The target is an iron transporter from Pseudomonadota, or possibly a single domain of it, with this sequence: MNSAVFPSALQTQTRLDQCRKGATLRVTGLLPQSLFGSHDEQVGLRLKELGFLPGAHLKVIGFGLFGGDPMAVQVNGTKFALRRAEAAKICVEEVTQVGGR

The binding site is a patch of β-strands bordered by loops and helices. Against it sits a 94-residue minibinder with this starting sequence: SEEYRRRVEFARKLYRRTKALLEAGDLKGLRRLMEEMEKEAKEVFGDGPPPPQFDFIPFFIEEMLRAIDAGDLDAARFVLETYKENLEDFLEDQ

Folding the sequences together gives this model.
């Protein structure tokens, strides 16, 4: 039995910066981003302090005038205007709600 | 409580003053205001971090300073609008 076939078919590393307005999401983890260089660990810690932790539920509220930076995301009832690079550190999966439109 | 009301008034004052300077395009004034409000927050919340329901206040100050440092007024307006929404939601939930 080759287990590699099944795990890879379920692997979707969607990042928060790729998500549409109105998306309802759950945080699955944080990833390093080379763009932050030596500050990457500090940025990740800051995001965790704001509540971006595995299992947290998010909602994408909106975007700046040109559709990409910053983006407003709600977590634990608070809205945060994240830079695109910060959002790219946050891995998510979409929570599809049947009947909830 | 009187302490809670003072904290709400601080959050409202922060919005009002930031909006006025941003409408004037006064980035230098905005930076001075953010630094002033950060210090004044110690009088309102004490020397520690504010209670969780007020977490959006220090985050707003940080993000506004980043927009100011970038000279990006569109980002500053978006950051201010996000803060306004938090403040409005907070007041409605009370």
């Amino acid at each position: 039995m080759n287990s590699a076939v099944f795990p890879s078919a379920l692997q979707t590393q969607t990042r928060l910066d790729q998500c549409r307005k109105g998306a309802t999401l759950r945080v699955t983890g944080l990833l390093p981003q080379s763009l932050f260089g030596s500050h990457d660990e500090q940025v990740g810690l800051r995001l965790k302090e704001l509540g971006f932790l595995p299992g947290a539920h998010l909602k994408v509220i909106g975007f700046g005038l040109f559709g990409g930076d910053p983006m407003a995301v709600q977590v634990n009832g608070t809205k945060f205007a994240l830079r695109r690079a910060e959002a790219a550190k946050i891995c998510v999966e979409e929570v599809t709600q049947v009947g909830g439109r | 409580s009187e302490e809670y009301r003072r904290r709400v008034e601080f959050a409202r004052k922060l919005y009002r003053r930031t909006k006025a300077l941003l409408e004037a395009g006064d980035l230098k004034g905005l930076r001075r205001l953010m630094e002033e409000m950060e210090k004044e927050a110690k009088e309102v919340f004490g020397d520690g971090p504010p209670p969780p329901q007020f977490d959006f206040i220090p985050f707003f100050i940080e993000e506004m300073l980043r927009a100011i440092d970038a000279g990006d007024l569109d980002a500053a307006r978006f950051v201010l609008e996000t803060y306004k929404e938090n403040l409005e939601d907070f007041l409605e939930d009370q």

The target's strands contribute G62, F63, M71, A72 and the stretch from T78 to L82. Around them lie the loop residues G64, L65, F66, P70 and R83 and the helical residues R46, E49, L50 and E86. The binder meets this surface with its third and fourth helices. All structures and outcomes here are predictions from a structural model, and none has been checked by experiment. Each mutant is made from and compared with the reference, the best design so far, which is initially the starting design.

R66L/F78A is predicted to be very harmful. In the reference, binder R66 on helix 3 lies against target R83 and forms a salt bridge with target E86, while binder F78 on helix 4 rests in a patch formed by target G62, F63, G64, P70, M71, A72 and A81. The mutant gives up both a charge and a large ring, and the model cannot place it reliably on the target. Either loss could be responsible.

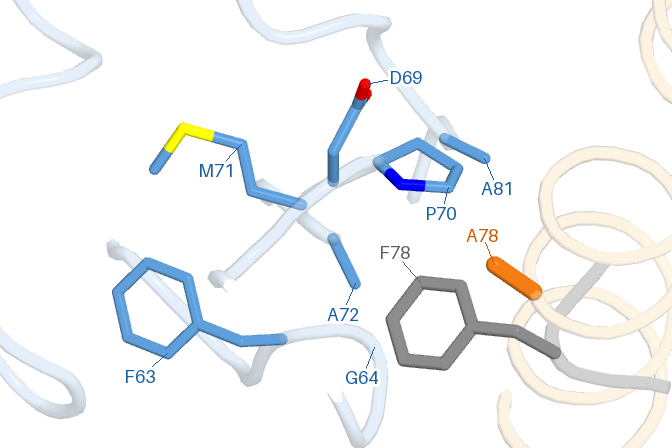
F78A, with the old side chain in gray, the new one in orange and target residues, including F63, P70, M71 and A72, in blue. Throughout, dashed lines are the polar contacts of just the one model drawn; the text follows the consensus of the predictions, so the two can differ.

E62G/E63D is expected to hurt badly. On helix 3 of the reference, E62 pairs with target R46, and E63 sits near the similarly charged target E86. Glycine removes the salt bridge and tends to destabilize helices, while aspartate draws the neighboring charge closer to the backbone. No dependable complex emerges, and the two effects cannot be separated.

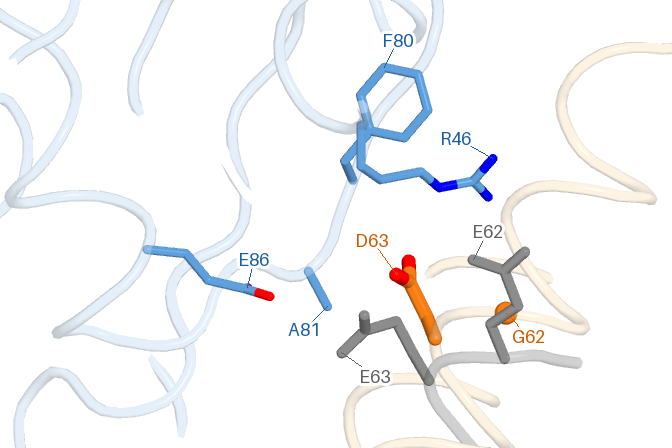
E62G/E63D beside target R46, F80, A81 and E86.

D74Q/F78W is predicted to be strongly deleterious, leaving the binder's position uncertain. Binder D74 on helix 4 normally touches target L65, next to the patch that holds binder F78. Tryptophan keeps an aromatic face but may be too bulky for that patch, although the glutamine could also contribute.

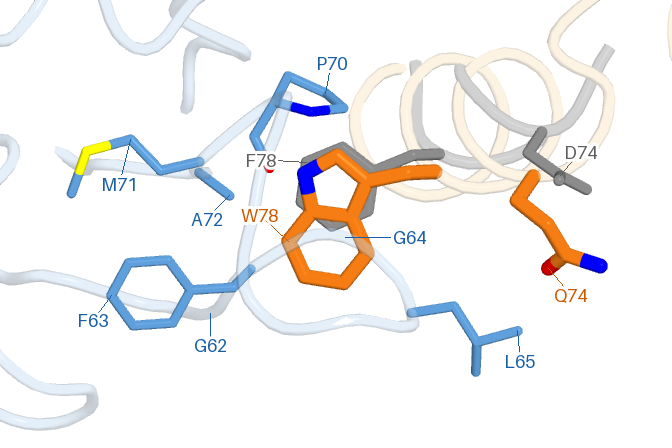
D74Q/F78W with target F63, G64, L65, P70 and M71.

F78V alone is expected to hurt severely. The mutant has no well-defined placement on the target. Valine is hydrophobic, but it is probably too short to span the surface from target G62 to A72 and A81 as the phenyl ring does. Nonpolar character alone therefore seems insufficient here.

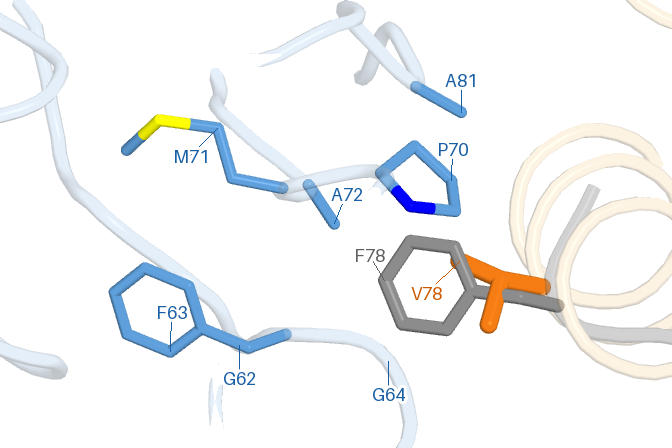
F78V among target G62, F63, G64, P70, M71, A72 and A81.

F59I is predicted to be highly deleterious. Binder F59 projects from helix 3 onto target L50, F80 and A81, a second nonpolar patch. With isoleucine, the model no longer settles on a binding arrangement, which suggests that a branched aliphatic side chain cannot reproduce the broad, flat contact of the ring.

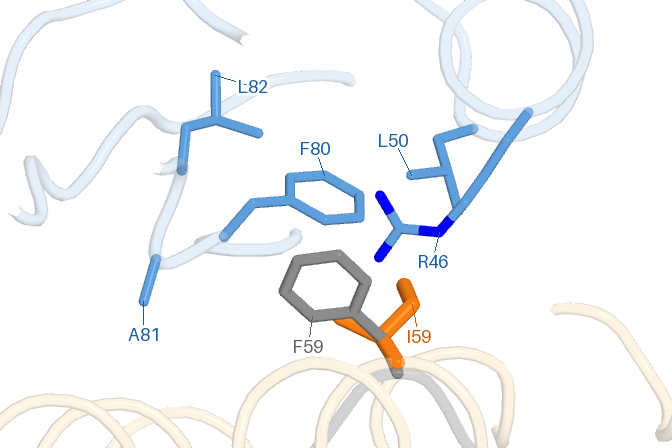
F59I near target L50, F80, A81 and L82.

For E63M/F78Y, the predicted effect is very harmful. Methionine removes the binder's negative charge near target E86, and tyrosine adds a hydroxyl to the ring lying against target P70, M71 and A72. Burying that hydroxyl without a partner could be costly, but with two mutations and no trustworthy complex, the cause remains open.

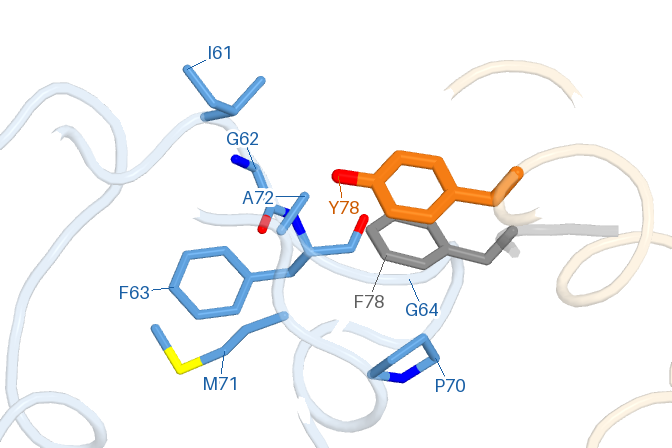
F78Y with target G62, F63, G64, P70, M71 and A72.

T82I/E92K is predicted to be beneficial. Binder T82 on helix 4 contacts target K79, F80 and A81, whereas I82 contacts target A72 and K79. Replacing a hydroxyl with hydrocarbon plausibly suits the alanine methyl group and the aliphatic stem of the lysine. Binder residue 92 makes no consistent contact with the target as either glutamate or lysine. The contacts thus point toward I82, but neither mutation is tested alone, and the charge reversal could act indirectly. Both are carried forward in the new reference.

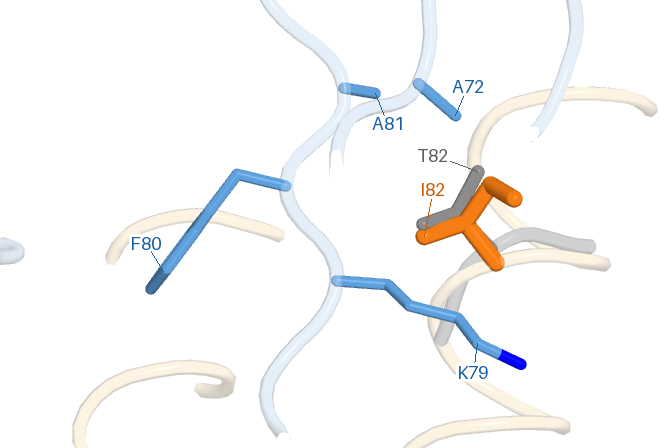
T82I beside target A72, K79, F80 and A81.

On this background, E63D is expected to hurt greatly. Binder E63 lies against target A81 and near target E86, while the shorter D63 instead forms a salt bridge with target R46. Contacts also disappear elsewhere: binder F59 loses target A81, binder R66 no longer rests on target R83, and binder D74 leaves target L65. The new ion pair seems to come with a wider shift of the interface that it cannot pay for.

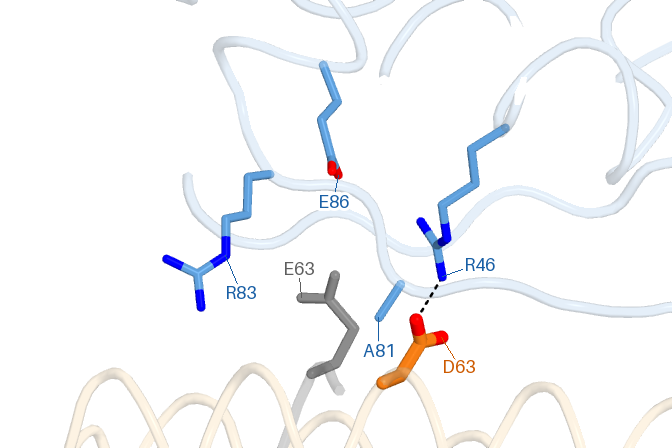
E63D with target R46, A81, R83 and E86.

E62F is predicted to be strongly deleterious. The salt bridge from binder E62 to target R46 gives way to a ring lying against that arginine, and binder I82 gains a contact with target F80. The added packing brings no net benefit, perhaps because a rigid, nonpolar ring is a poor match for this charged part of the site.

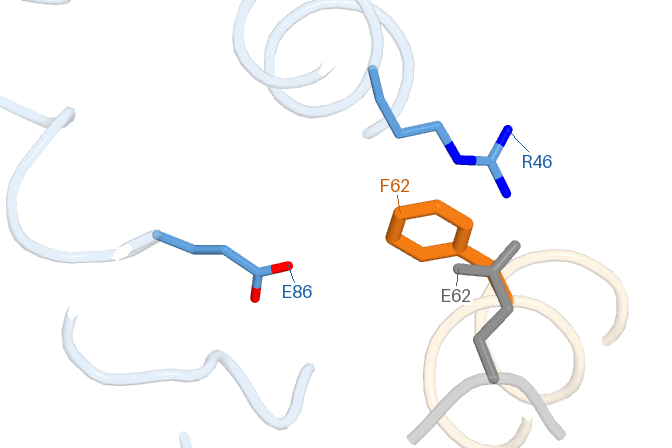
E62F near target R46 and E86.

F78W/D89Q is predicted to be very harmful, and the mutant cannot be positioned with confidence. Binder D89 on helix 4, which pairs with target K79 in the starting design, only grazes it in the current reference. Binder F78 remains extensively engaged, so tryptophan is the likelier cause. That reading agrees with D74Q/F78W, although neither mutant isolates the larger ring.

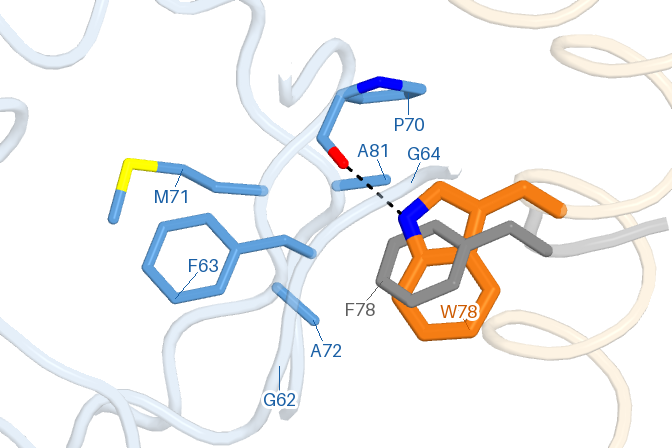
F78W among target G62, F63, G64, P70, M71 and A72.

F78V, now in the presence of I82 and K92, is again expected to hurt severely. Without the ring against target G62 to G64 and P70 to A72, the model finds no reliable complex. The isoleucine one helical turn away apparently cannot compensate.

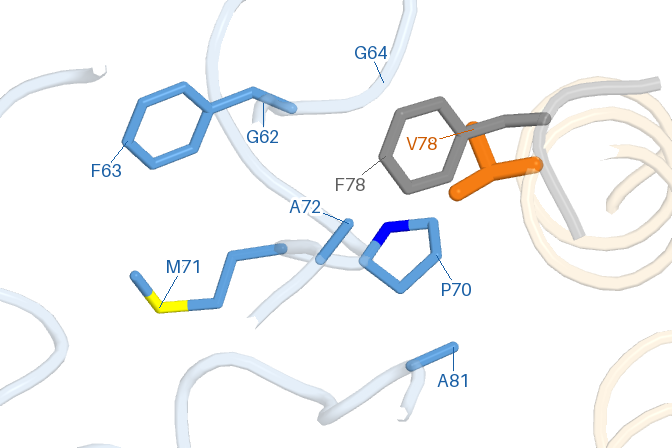
F78V with target F63, P70, M71, A72 and A81.

R66Y/N86Y is predicted to be highly deleterious. The first mutation removes the binder's salt bridge to target E86. The second replaces binder N86 on helix 4, which lies against target K79 and hydrogen bonds to its backbone. A bond to a strand backbone demands a precise distance and angle that a much larger side chain is unlikely to meet. The binder's placement is unresolved, however, and this mutant alone cannot assign the blame.

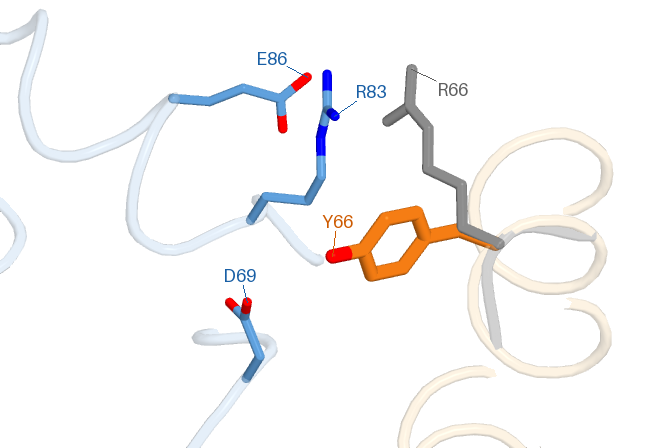
R66Y, laid onto the reference pose, near target D69, R83 and E86.

E85D is predicted to be neutral. Binder E85 on helix 4 both leans on target K79 and forms a salt bridge with it. Aspartate loses the packing but keeps the ion pair, suggesting that side-chain length matters little while the charges can still meet. The reference retains E85.

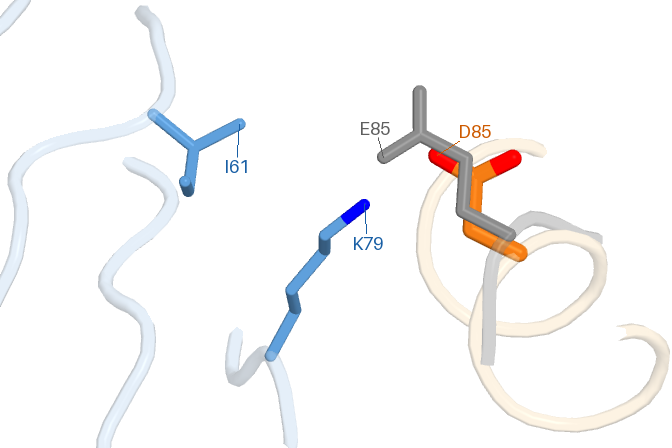
E85D beside target I61 and K79.

E62R/N86L is expected to hurt badly. Arginine places a positive charge where the binder faces target R46. Leucine is close to asparagine in size, but its side chain cannot hydrogen bond to the backbone of target K79. The model yields no convincing arrangement from which to judge their separate effects.

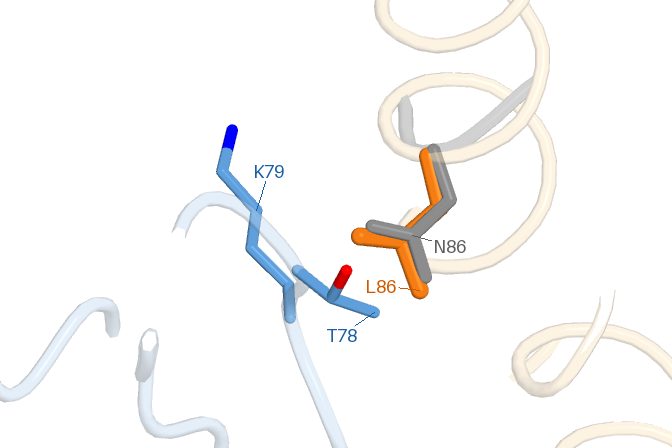
N86L, laid onto the reference pose, beside target T78 and K79.

F59Y/I82L is predicted to be harmful, though less so than the other losses so far. In the reference, binder F59 contacts target L50, F80, A81 and L82. Tyrosine loses the last of these and adds a hydrogen bond to the backbone of target A81. The binder's new leucine keeps target A72 and K79 and also reaches F80 and A81. These contacts look reasonable and do not clearly explain the decline.

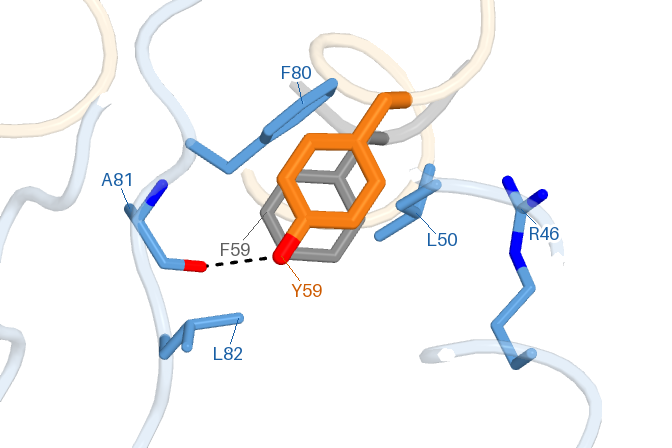
F59Y with target L50, F80, A81 and L82.

E62K is predicted to be harmless, with no clear gain, so the reference keeps E62. Lysine gives up the salt bridge and lies alongside target R46 despite their like charges. That ion pair therefore appears dispensable. Taken with E62F, this suggests a preference for a long, flexible, polar side chain, and it makes N86L the more likely problem in E62R/N86L.

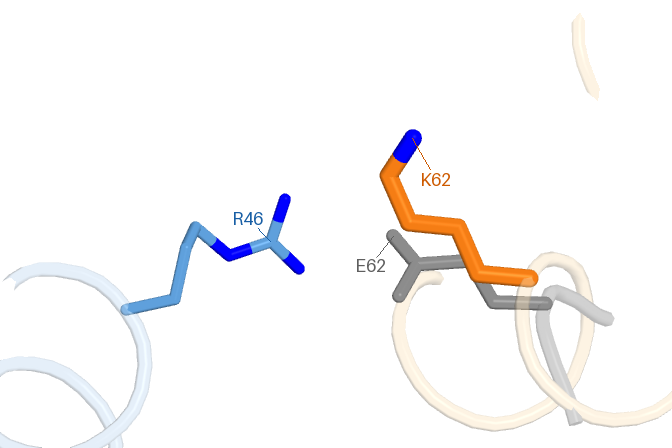
E62K beside target R46.

N86R on its own is predicted to be very harmful, with no dependable placement of the binder. Arginine can donate hydrogen bonds, but it is probably too long to reproduce the bond from asparagine to the backbone of target K79. It also brings a positive charge toward that lysine.

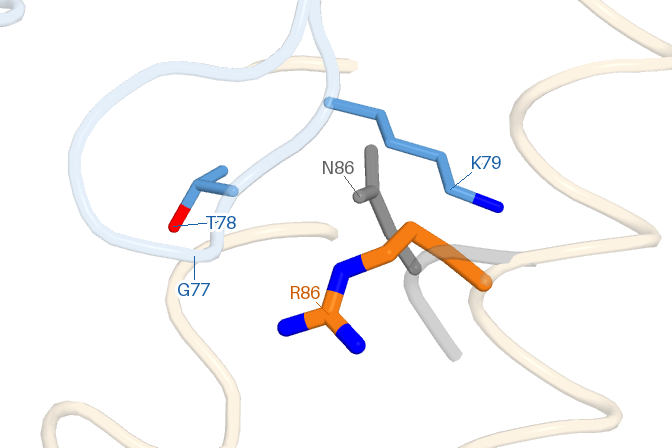
N86R near target G77, T78 and K79.

R66Y on its own is predicted to be helpful, and this mutant becomes the reference. Tyrosine gives up the salt bridge with target E86 but stays against target R83, now without repulsion between two arginines. Binder E63 gains a salt bridge with target R83, binder D55 reaches target L50 and binder I82 reaches target F80, while binder F59 loses target A81. A neutral aromatic ring plausibly makes a better neighbor for R83 and lets it pair with the binder's glutamate. The result also implicates N86Y, alone or in combination, in the poor outcome of R66Y/N86Y.

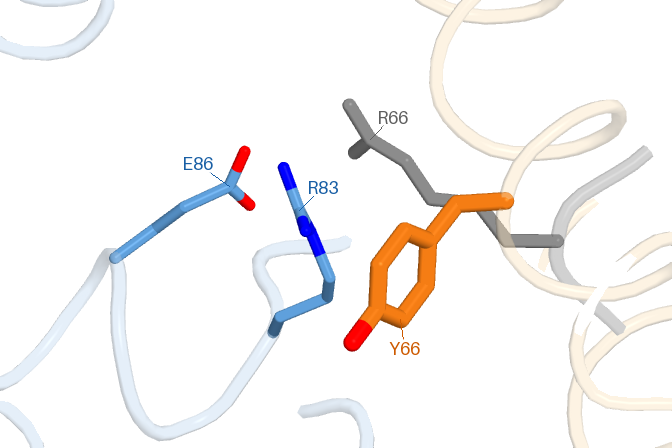
R66Y beside target R83 and E86.

The best design overall carries R66Y/T82I/E92K. It is predicted to be far better than the starting design, and its interface is modelled with confidence. Its sequence is: SEEYRRRVEFARKLYRRTKALLEAGDLKGLRRLMEEMEKEAKEVFGDGPPPPQFDFIPFFIEEMLYAIDAGDLDAARFVLEIYKENLEDFLKDQ

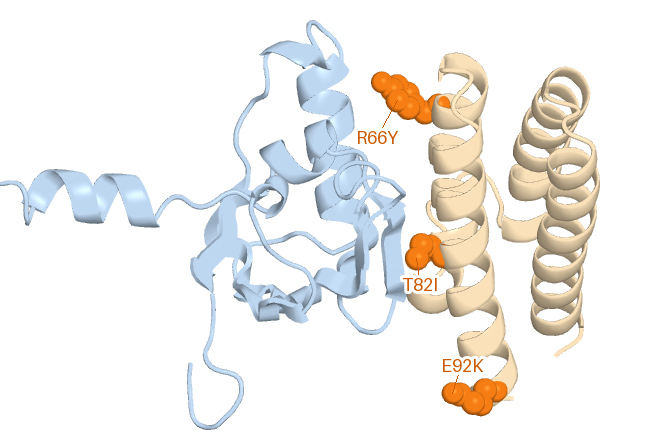
The final complex, with the target in pale blue, the binder in pale orange and the side chains changed by R66Y/T82I/E92K as orange spheres.

The predictions favor a binder built around two phenylalanines and a backbone hydrogen bond. Binder F59 covers target L50, F80 and L82, binder F78 fills the patch around target F63, P70, M71 and A72, and the short amide of binder N86 bonds to the backbone of target K79. Every mutant that alters one of these three fares worse, with F59I, F78V and N86R giving the direct evidence.

Around this core, the predictions favor tyrosine at binder position 66 and glutamate at 63, both engaging target R83. Isoleucine appears to suit binder position 82, although its benefit is seen only together with K92. Binder position 85 accepts either acidic residue opposite target K79, and position 62 accepts glutamate or lysine opposite target R46. The changes to avoid are replacing either core phenylalanine or N86, shortening E63 to aspartate, and placing phenylalanine at position 62.